Interviewer: The target is a bacterial thioredoxin-like fold domain-containing protein.

Target sequence: MAQRHIEVFTTGCPGCEPAVNLVHEMAGPNCQVVVRDLRSNGDATAKAAEYGITRVPAVVVDGRVAECCTGAHGPTREGLSAAGVGRC

Starting minibinder: SRRVEELIDEVAEAFMERDYSRAARAARRLLREAGLPDDILILVEMFQRMRRLRRRYRGDRRAYRRAARRAIRRFLRELQ

The two are predicted to dock like this:
Amino acid sequence: MAQRHIEVFTTGCPGCEPAVNLVHEMAGPNCQVVVRDLRSNGDATAKAAEYGITRVPAVVVDGRVAECCTGAHGPTREGLSAAGVGRC
Amino acid sequence: SRRVEELIDEVAEAFMERDYSRAARAARRLLREAGLPDDILILVEMFQRMRRLRRRYRGDRRAYRRAARRAIRRFLRELQ
């Protein structure tokens, strides 16, 4: 069954926490949300390299980097909605 | 130094084997031994470069190993 798949890349620092929380809030229980902490294991680092991620927090929706929602500013509710978060 | 070269070899071999946990641990230690910042986004950039080399030299492990060693040394010099 096709379900919207959302990946949030973080370093696990408090500065990334608001972004993770917003994604969970908007996605609700029906989206697949995976938090990939770059400091926890090398697989997250390899995945970030695959996507070409250069800044965190970063949001990837169904395998596509949400450019509006990546970087030091963090995601906005409007940007996440435009990227499809909440349409699961 | 000898320790730095050993870590370069470990990063290259672990990455080729897709042992990303081992590659990441070796890369972090490599940065520390080289006196460079402990910045996880530096590791992401290193992995991006190595991913390109692994793809470029698909099927030629010796060429990959030579290219990866050169690329990692160059990358470290760029950071210094």

Every structure and every effect on binding discussed here is a computational prediction, not a measurement.

Which way does affinity move with A71G in the binder?

Designer: It is predicted to stay put. The binder's Ala71, in helix 4, has no lasting contact with the target, and neither does glycine. The mutation is not kept.

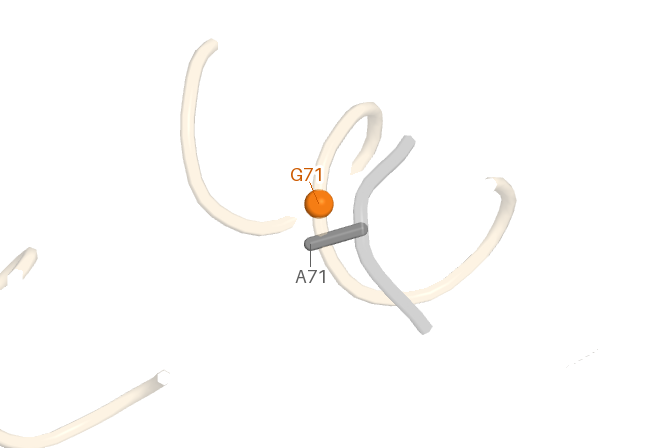
Close-up of A71G, with no target residue near enough to draw; in all close-ups the old side chain is gray, the new one orange and target residues blue. The close-ups each come from a single predicted structure, whose polar contacts are dashed; the text counts only contacts that most of the models share.

Interviewer: Would you label S21A, R28Y and F47V together a gain, a loss or neutral?

Designer: A large predicted loss. In the starting binder, Ser21 and Arg28 of helix 2 only graze the target, while Phe47 of helix 3 rests against the target's Thr45 and Ala46. The variant has no reliable placement. Shrinking the aromatic ring may matter, but the three effects can't be separated.

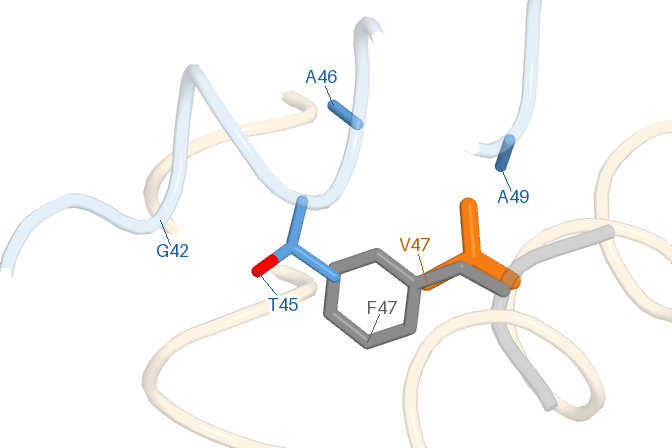
Close-up of F47V with the target's Gly42, Thr45, Ala46 and Ala49.

Interviewer: If we introduce A24G, R28Q and V44R, should we expect improvement?

Designer: No, expect a steep decline, with no convincing binding arrangement. The binder's Val44, in helix 3, lies against the target's Ala48 and Ala49, where a long, charged arginine seems a poor match. Glycine at 24 could also loosen helix 2, so the cause remains open.

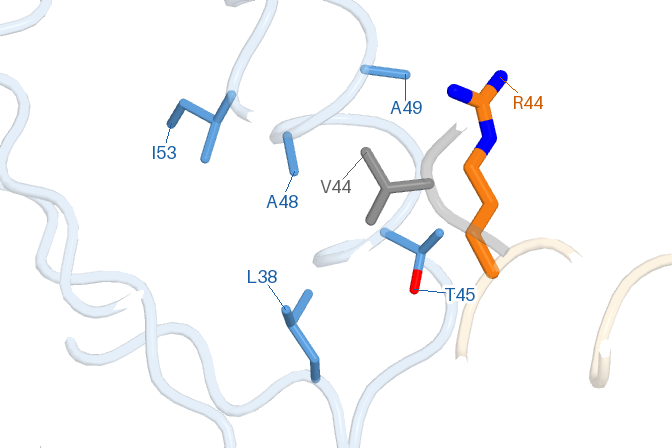
Close-up of V44R with the target's Leu38, Thr45, Ala48, Ala49 and Ile53.

Interviewer: Where does L41M take the affinity?

Designer: Sharply downward, in the prediction. The binder's Leu41, in helix 3, meets Thr54 in a target loop, and with methionine the complex becomes uncertain. Both residues are hydrophobic, so I infer that leucine's branched shape matters here.

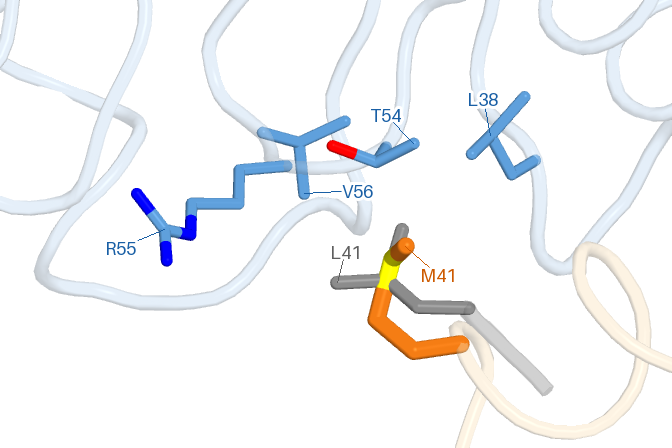
Close-up of L41M with the target's Leu38, Thr54, Arg55 and Val56.

Interviewer: Is A24L a gain, a loss or neutral?

Designer: A predicted gain. The binder's Ala24, in helix 2, hardly reaches the target's Gly42, whereas leucine settles against it. Glycine has no side chain, which leaves its backbone exposed, and a larger nonpolar group probably fills the space above it. This becomes the best design so far.

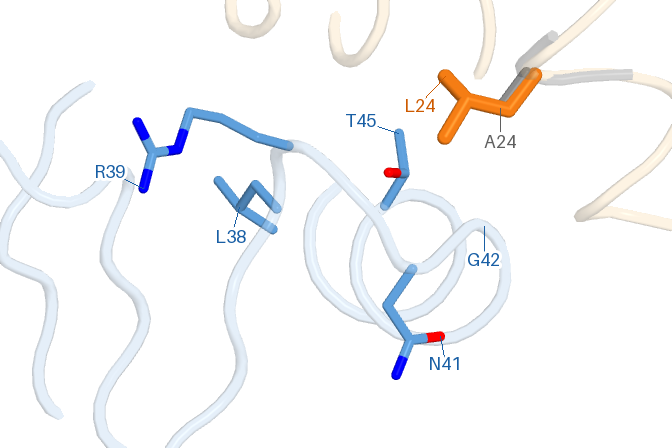
Close-up of A24L with the target's Leu38, Arg39, Asn41, Gly42 and Thr45.

Interviewer: Should we expect Y20D to improve on that?

Designer: No, expect a large decline. The binder's Tyr20, in helix 2, covers the target's Gly42 and Ala46. Aspartate keeps no consistent contact, and the binder adopts a different position. A broad ring plausibly suits that flat patch far better than a short, charged group that favors water.

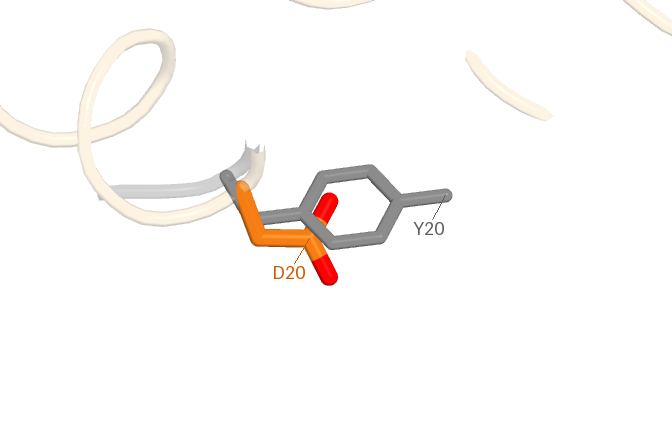
Close-up of Y20D, with the old binder laid onto the new pose and no target residue near enough to draw.

Interviewer: In which direction does L43I move binding?

Designer: Upward, by prediction. The binder's residue 43, in helix 3, just brushes the target's Thr45 as either leucine or isoleucine, so the contacts don't explain the gain. The best design so far now carries A24L and L43I.

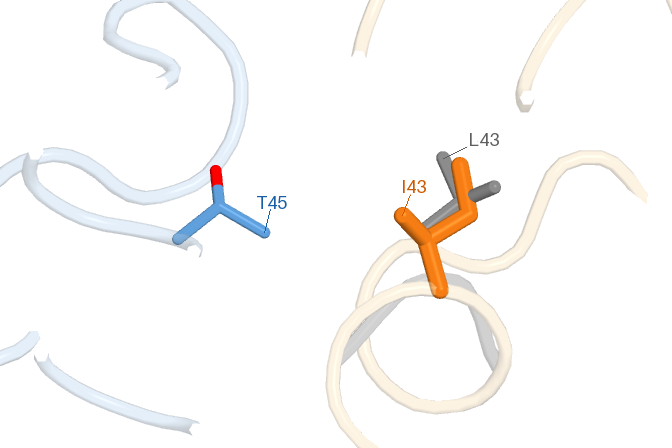
Close-up of L43I with the target's Thr45.

Interviewer: How would you label L24M, L41D and V44L together?

Designer: As a large computed loss, with no dependable docking. These binder positions previously met the target's Gly42, Thr54, and Ala48 with Ala49, respectively. Aspartate brings charge to a position where even methionine fares badly, and leucine may crowd valine's space, but neither is isolated here.

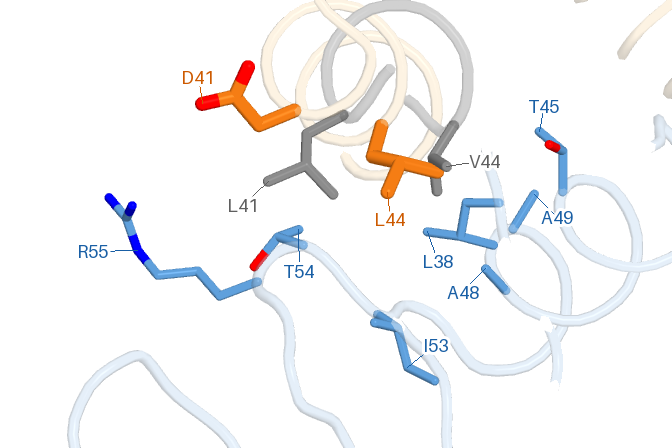
Close-up of V44L and L41D with the target's Leu38, Thr45, Ala48, Ala49, Ile53, Thr54 and Arg55.

Interviewer: Would L24R, R28G and F47V be expected to help?

Designer: No, expect much weaker binding, with the placement left unresolved. In the best design so far, the binder's Arg28 hydrogen-bonds to the backbone of the target's Arg39, despite their like charges. Glycine can't supply that side-chain bond, and the variant also replaces the nonpolar leucine and ring at 24 and 47. Any of these could contribute.

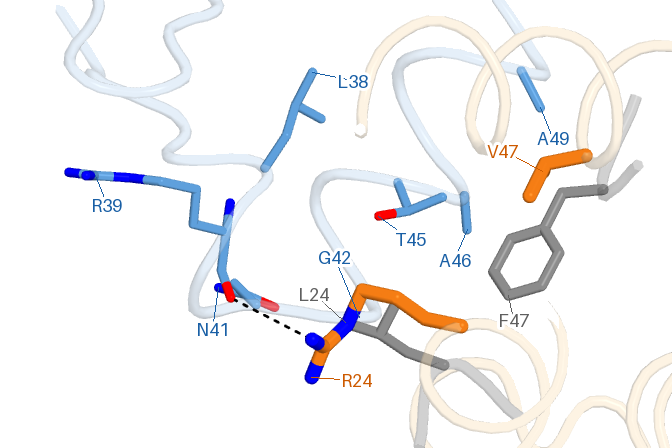
Close-up of L24R and F47V with the target's Leu38, Arg39, Asn41, Gly42, Thr45, Ala46 and Ala49.

Interviewer: Which way does affinity go with S21N?

Designer: Nowhere much, in the prediction. The binder's Ser21 skims the target's Gly42, and the longer asparagine hydrogen-bonds to that residue's backbone. The new bond may only repay the cost of shedding water. The best design so far keeps serine.

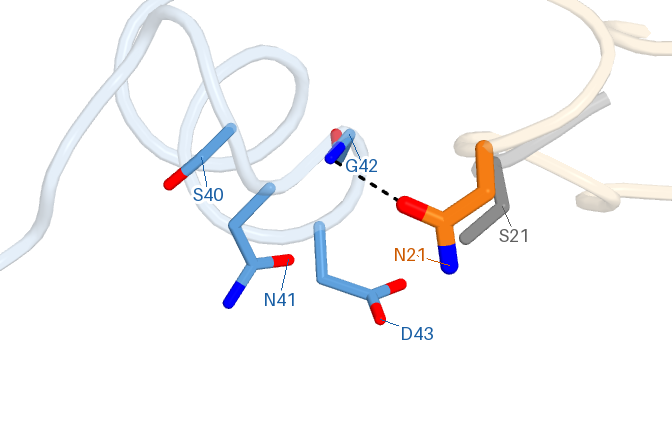
Close-up of S21N with the target's Ser40, Asn41, Gly42 and Asp43.

Interviewer: Gain, loss or neutral for Y20R, R28G and Q48M?

Designer: A heavy predicted loss, with no trustworthy arrangement. The binder gives up the ring over the target's Gly42 and Ala46, the side chain that bonds to Arg39, and the glutamine beside Ala49. Losing Tyr20 is a plausible cause given Y20D, though the other mutations may share the blame.

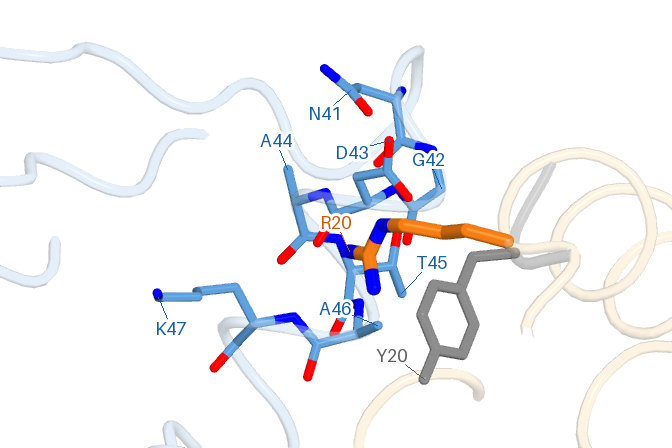
Close-up of Y20R, with the variant laid onto the earlier design's pose, showing the target's Asn41 through Lys47.

Interviewer: If we introduce F47L alone, should the binder improve?

Designer: No, expect a large decline. The binder's Phe47 spans the target's Thr45 and Ala46, while leucine reaches only Thr45. Being hydrophobic is apparently not enough, and the ring's breadth seems necessary to cover this stretch of helix.

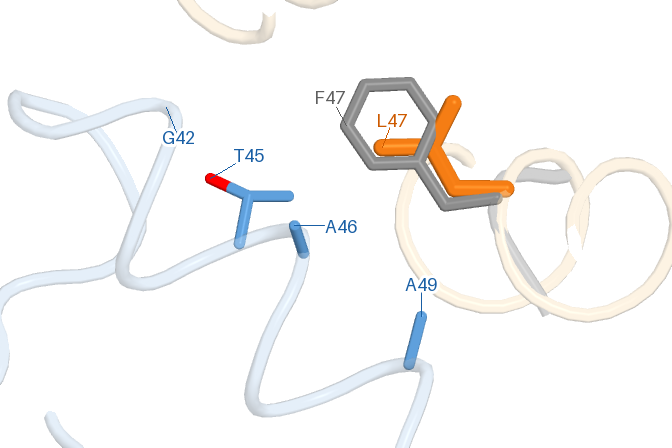
Close-up of F47L with the target's Gly42, Thr45, Ala46 and Ala49.

Interviewer: What does R51N do to affinity?

Designer: It is predicted to hold about level. The binder's Arg51, in helix 3, lies against the target's Glu50, and asparagine makes only glancing contact with Ala46, Ala49 and Glu50. The opposite charges look attractive, but this pairing seems to contribute little. Arginine stays.

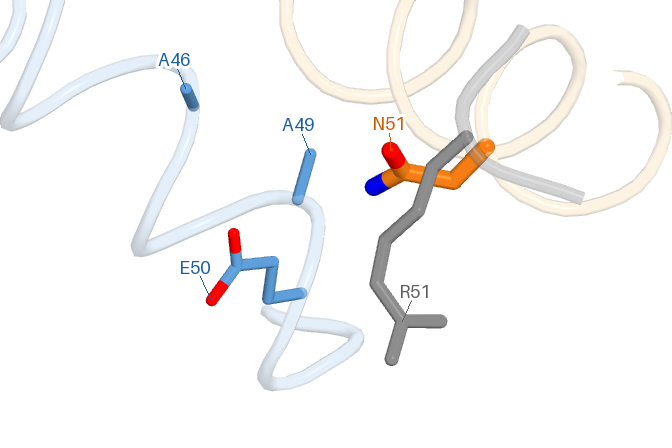
Close-up of R51N with the target's Ala46, Ala49 and Glu50.

Interviewer: What label goes on L24I, L41V and V44D?

Designer: A large modelled loss, with the binder's position in doubt. The mutations reshape the side chain over the target's Gly42, shorten the one at Thr54, and put a charge where valine faced Ala48 and Ala49. Burying aspartate against methyl groups is usually costly, though its share is unknown.

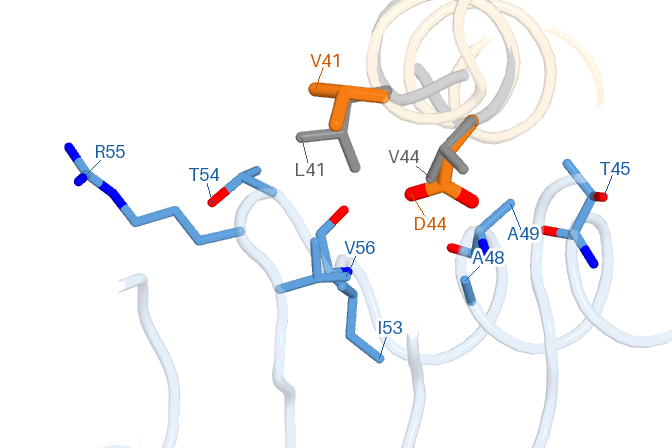
Close-up of V44D and L41V, with the variant laid onto the earlier design's pose, showing the target's Thr45, Ala48, Ala49 and Ile53 through Val56.

Interviewer: Should we expect V44H to be an improvement?

Designer: No, expect a severe decline. The binder's Val44 nestles against the target's Ala48 and Ala49, and histidine alone is enough to leave no credible fit. I infer a tight, nonpolar site, consistent with the losses in variants carrying arginine, leucine or aspartate there.

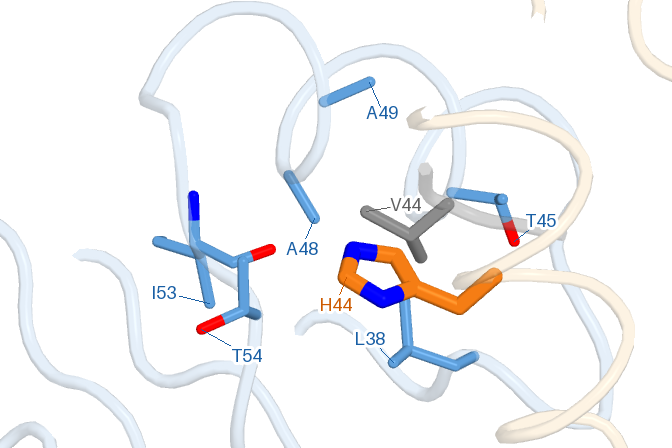
Close-up of V44H with the target's Leu38, Thr45, Ala48, Ala49, Ile53 and Thr54.

Interviewer: Which way do L24I, I40V and F47M move binding?

Designer: Far downward in the prediction, with no settled docking. The binder's Ile40, in helix 3, touches the target's Leu38 and Arg39, and valine trims it. The variant also alters the leucine over Gly42 and removes the ring at 47. All three stay hydrophobic, which suggests shape matters, without showing where.

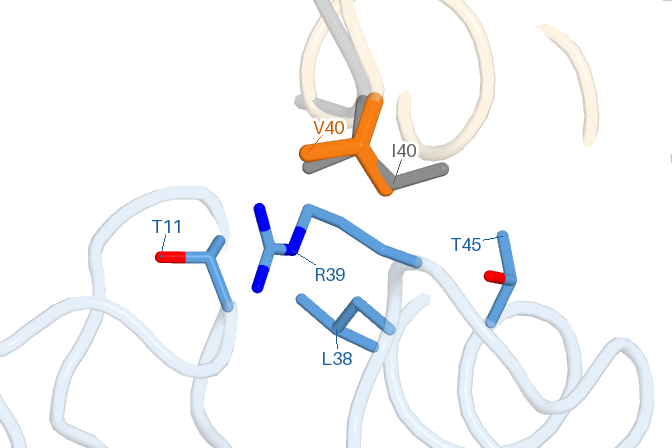
Close-up of I40V with the target's Thr11, Leu38, Arg39 and Thr45.

Interviewer: Is F47T a gain, a loss or neutral?

Designer: A large predicted loss. Threonine touches the target's Ala49 instead of Thr45 and Ala46, and the binder's Arg51 loses contact with Glu50. As with leucine, a smaller side chain seems unable to replace the ring.

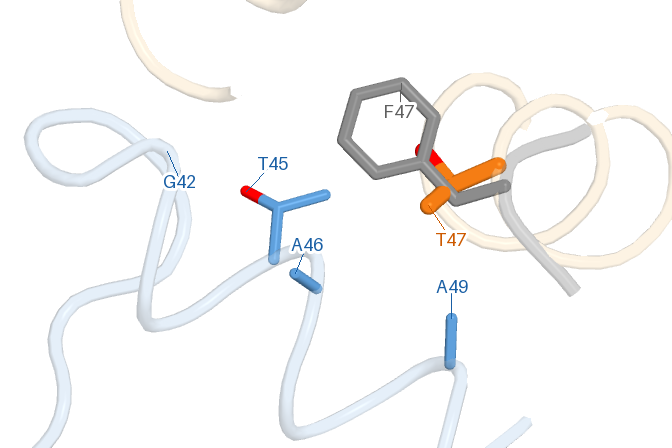
Close-up of F47T with the target's Gly42, Thr45, Ala46 and Ala49.

Interviewer: Would we expect I40T to help?

Designer: No, expect a decline, though a less drastic one. Threonine meets the same target residues as the binder's Ile40, namely Leu38 and Arg39. The difference may be chemical, since a hydroxyl is a poorer neighbor for leucine than hydrocarbon is.

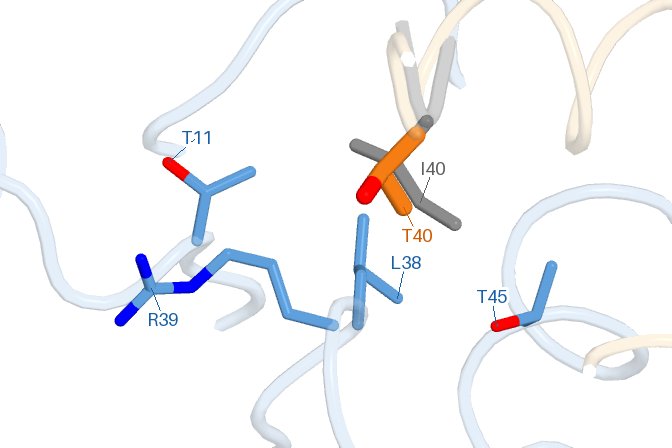
Close-up of I40T with the target's Thr11, Leu38, Arg39 and Thr45.

Interviewer: Where does affinity go with A12V, S21N and I40P?

Designer: Upward, by prediction. The binder's residue 12, in helix 1, stays clear of the target, and Asn21 again bonds to the backbone of the target's Gly42. Pro40 keeps Leu38 and Arg39 and adds Thr11. Elsewhere, the binder's Leu24 now reaches the target's Ser40 and Asn41, and Val44 reaches Leu38.

Proline is nonpolar and often fits near the start of a helix, so it may let the binder sit closer. Still, S21N was neutral alone and the other two are never isolated, so the gain belongs to the combination. All three are kept.

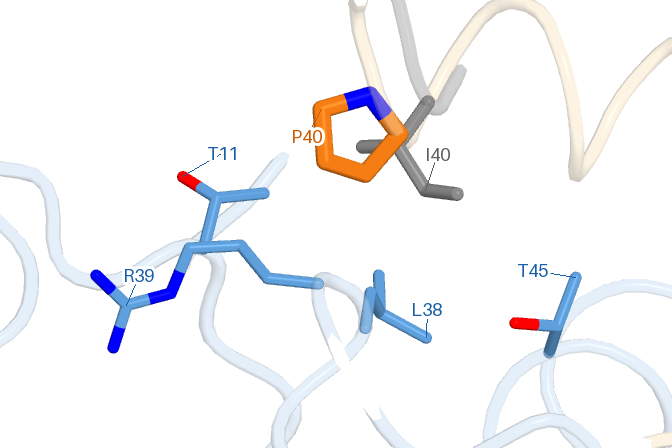
Close-up of I40P with the target's Thr11, Leu38, Arg39 and Thr45.

Interviewer: Which design is best overall?

Designer: That one, carrying A12V, S21N, A24L, I40P and L43I. It is predicted to bind far better than the starting design, and its interface is modelled with confidence.

Final sequence: SRRVEELIDEVVEAFMERDYNRALRAARRLLREAGLPDDPLIIVEMFQRMRRLRRRYRGDRRAYRRAARRAIRRFLRELQ

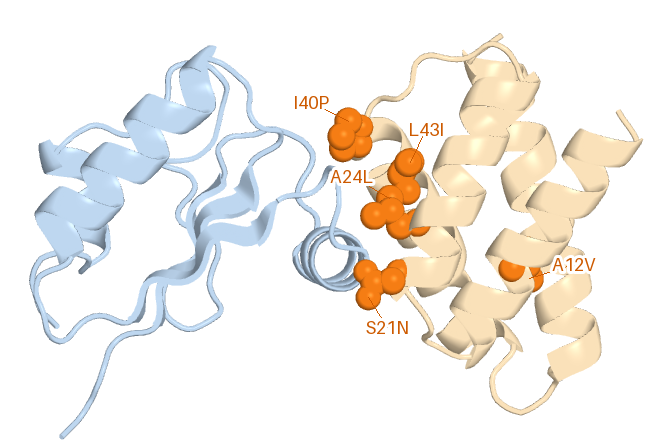
The whole final complex, with the target pale blue, the binder pale orange and side chains that differ from the start as orange spheres.

Interviewer: What does this target want from a binder?

Designer: The predictions favor closely fitted, largely nonpolar cover from binder helices 2 and 3, over the target's small residues Gly42, Thr45, Ala46, Ala48 and Ala49 and the neighboring loops. On the binder, that means aromatic rings at 20 and 47, a compact valine at 44, leucine at 41 against the target's Thr54 and Val56, and leucine rather than alanine at 24. Position 40 seems to prefer a nonpolar residue beside the target's Leu38, with proline in the best combination. Isoleucine is favored at 43 for reasons the contacts don't reveal.

Polar contacts are less clearly important. The binder's Asn21 and Arg28 bond to the target's backbone, but the first brings no predicted gain alone and the second is never changed alone. Position 51 tolerates asparagine.

The predictions argue against smaller side chains at 47, aspartate at 20, bulky or polar groups at 44, and threonine at 40. Even mild-looking swaps such as L41M and F47L carry a large predicted cost, so shape appears to count as much as hydrophobicity.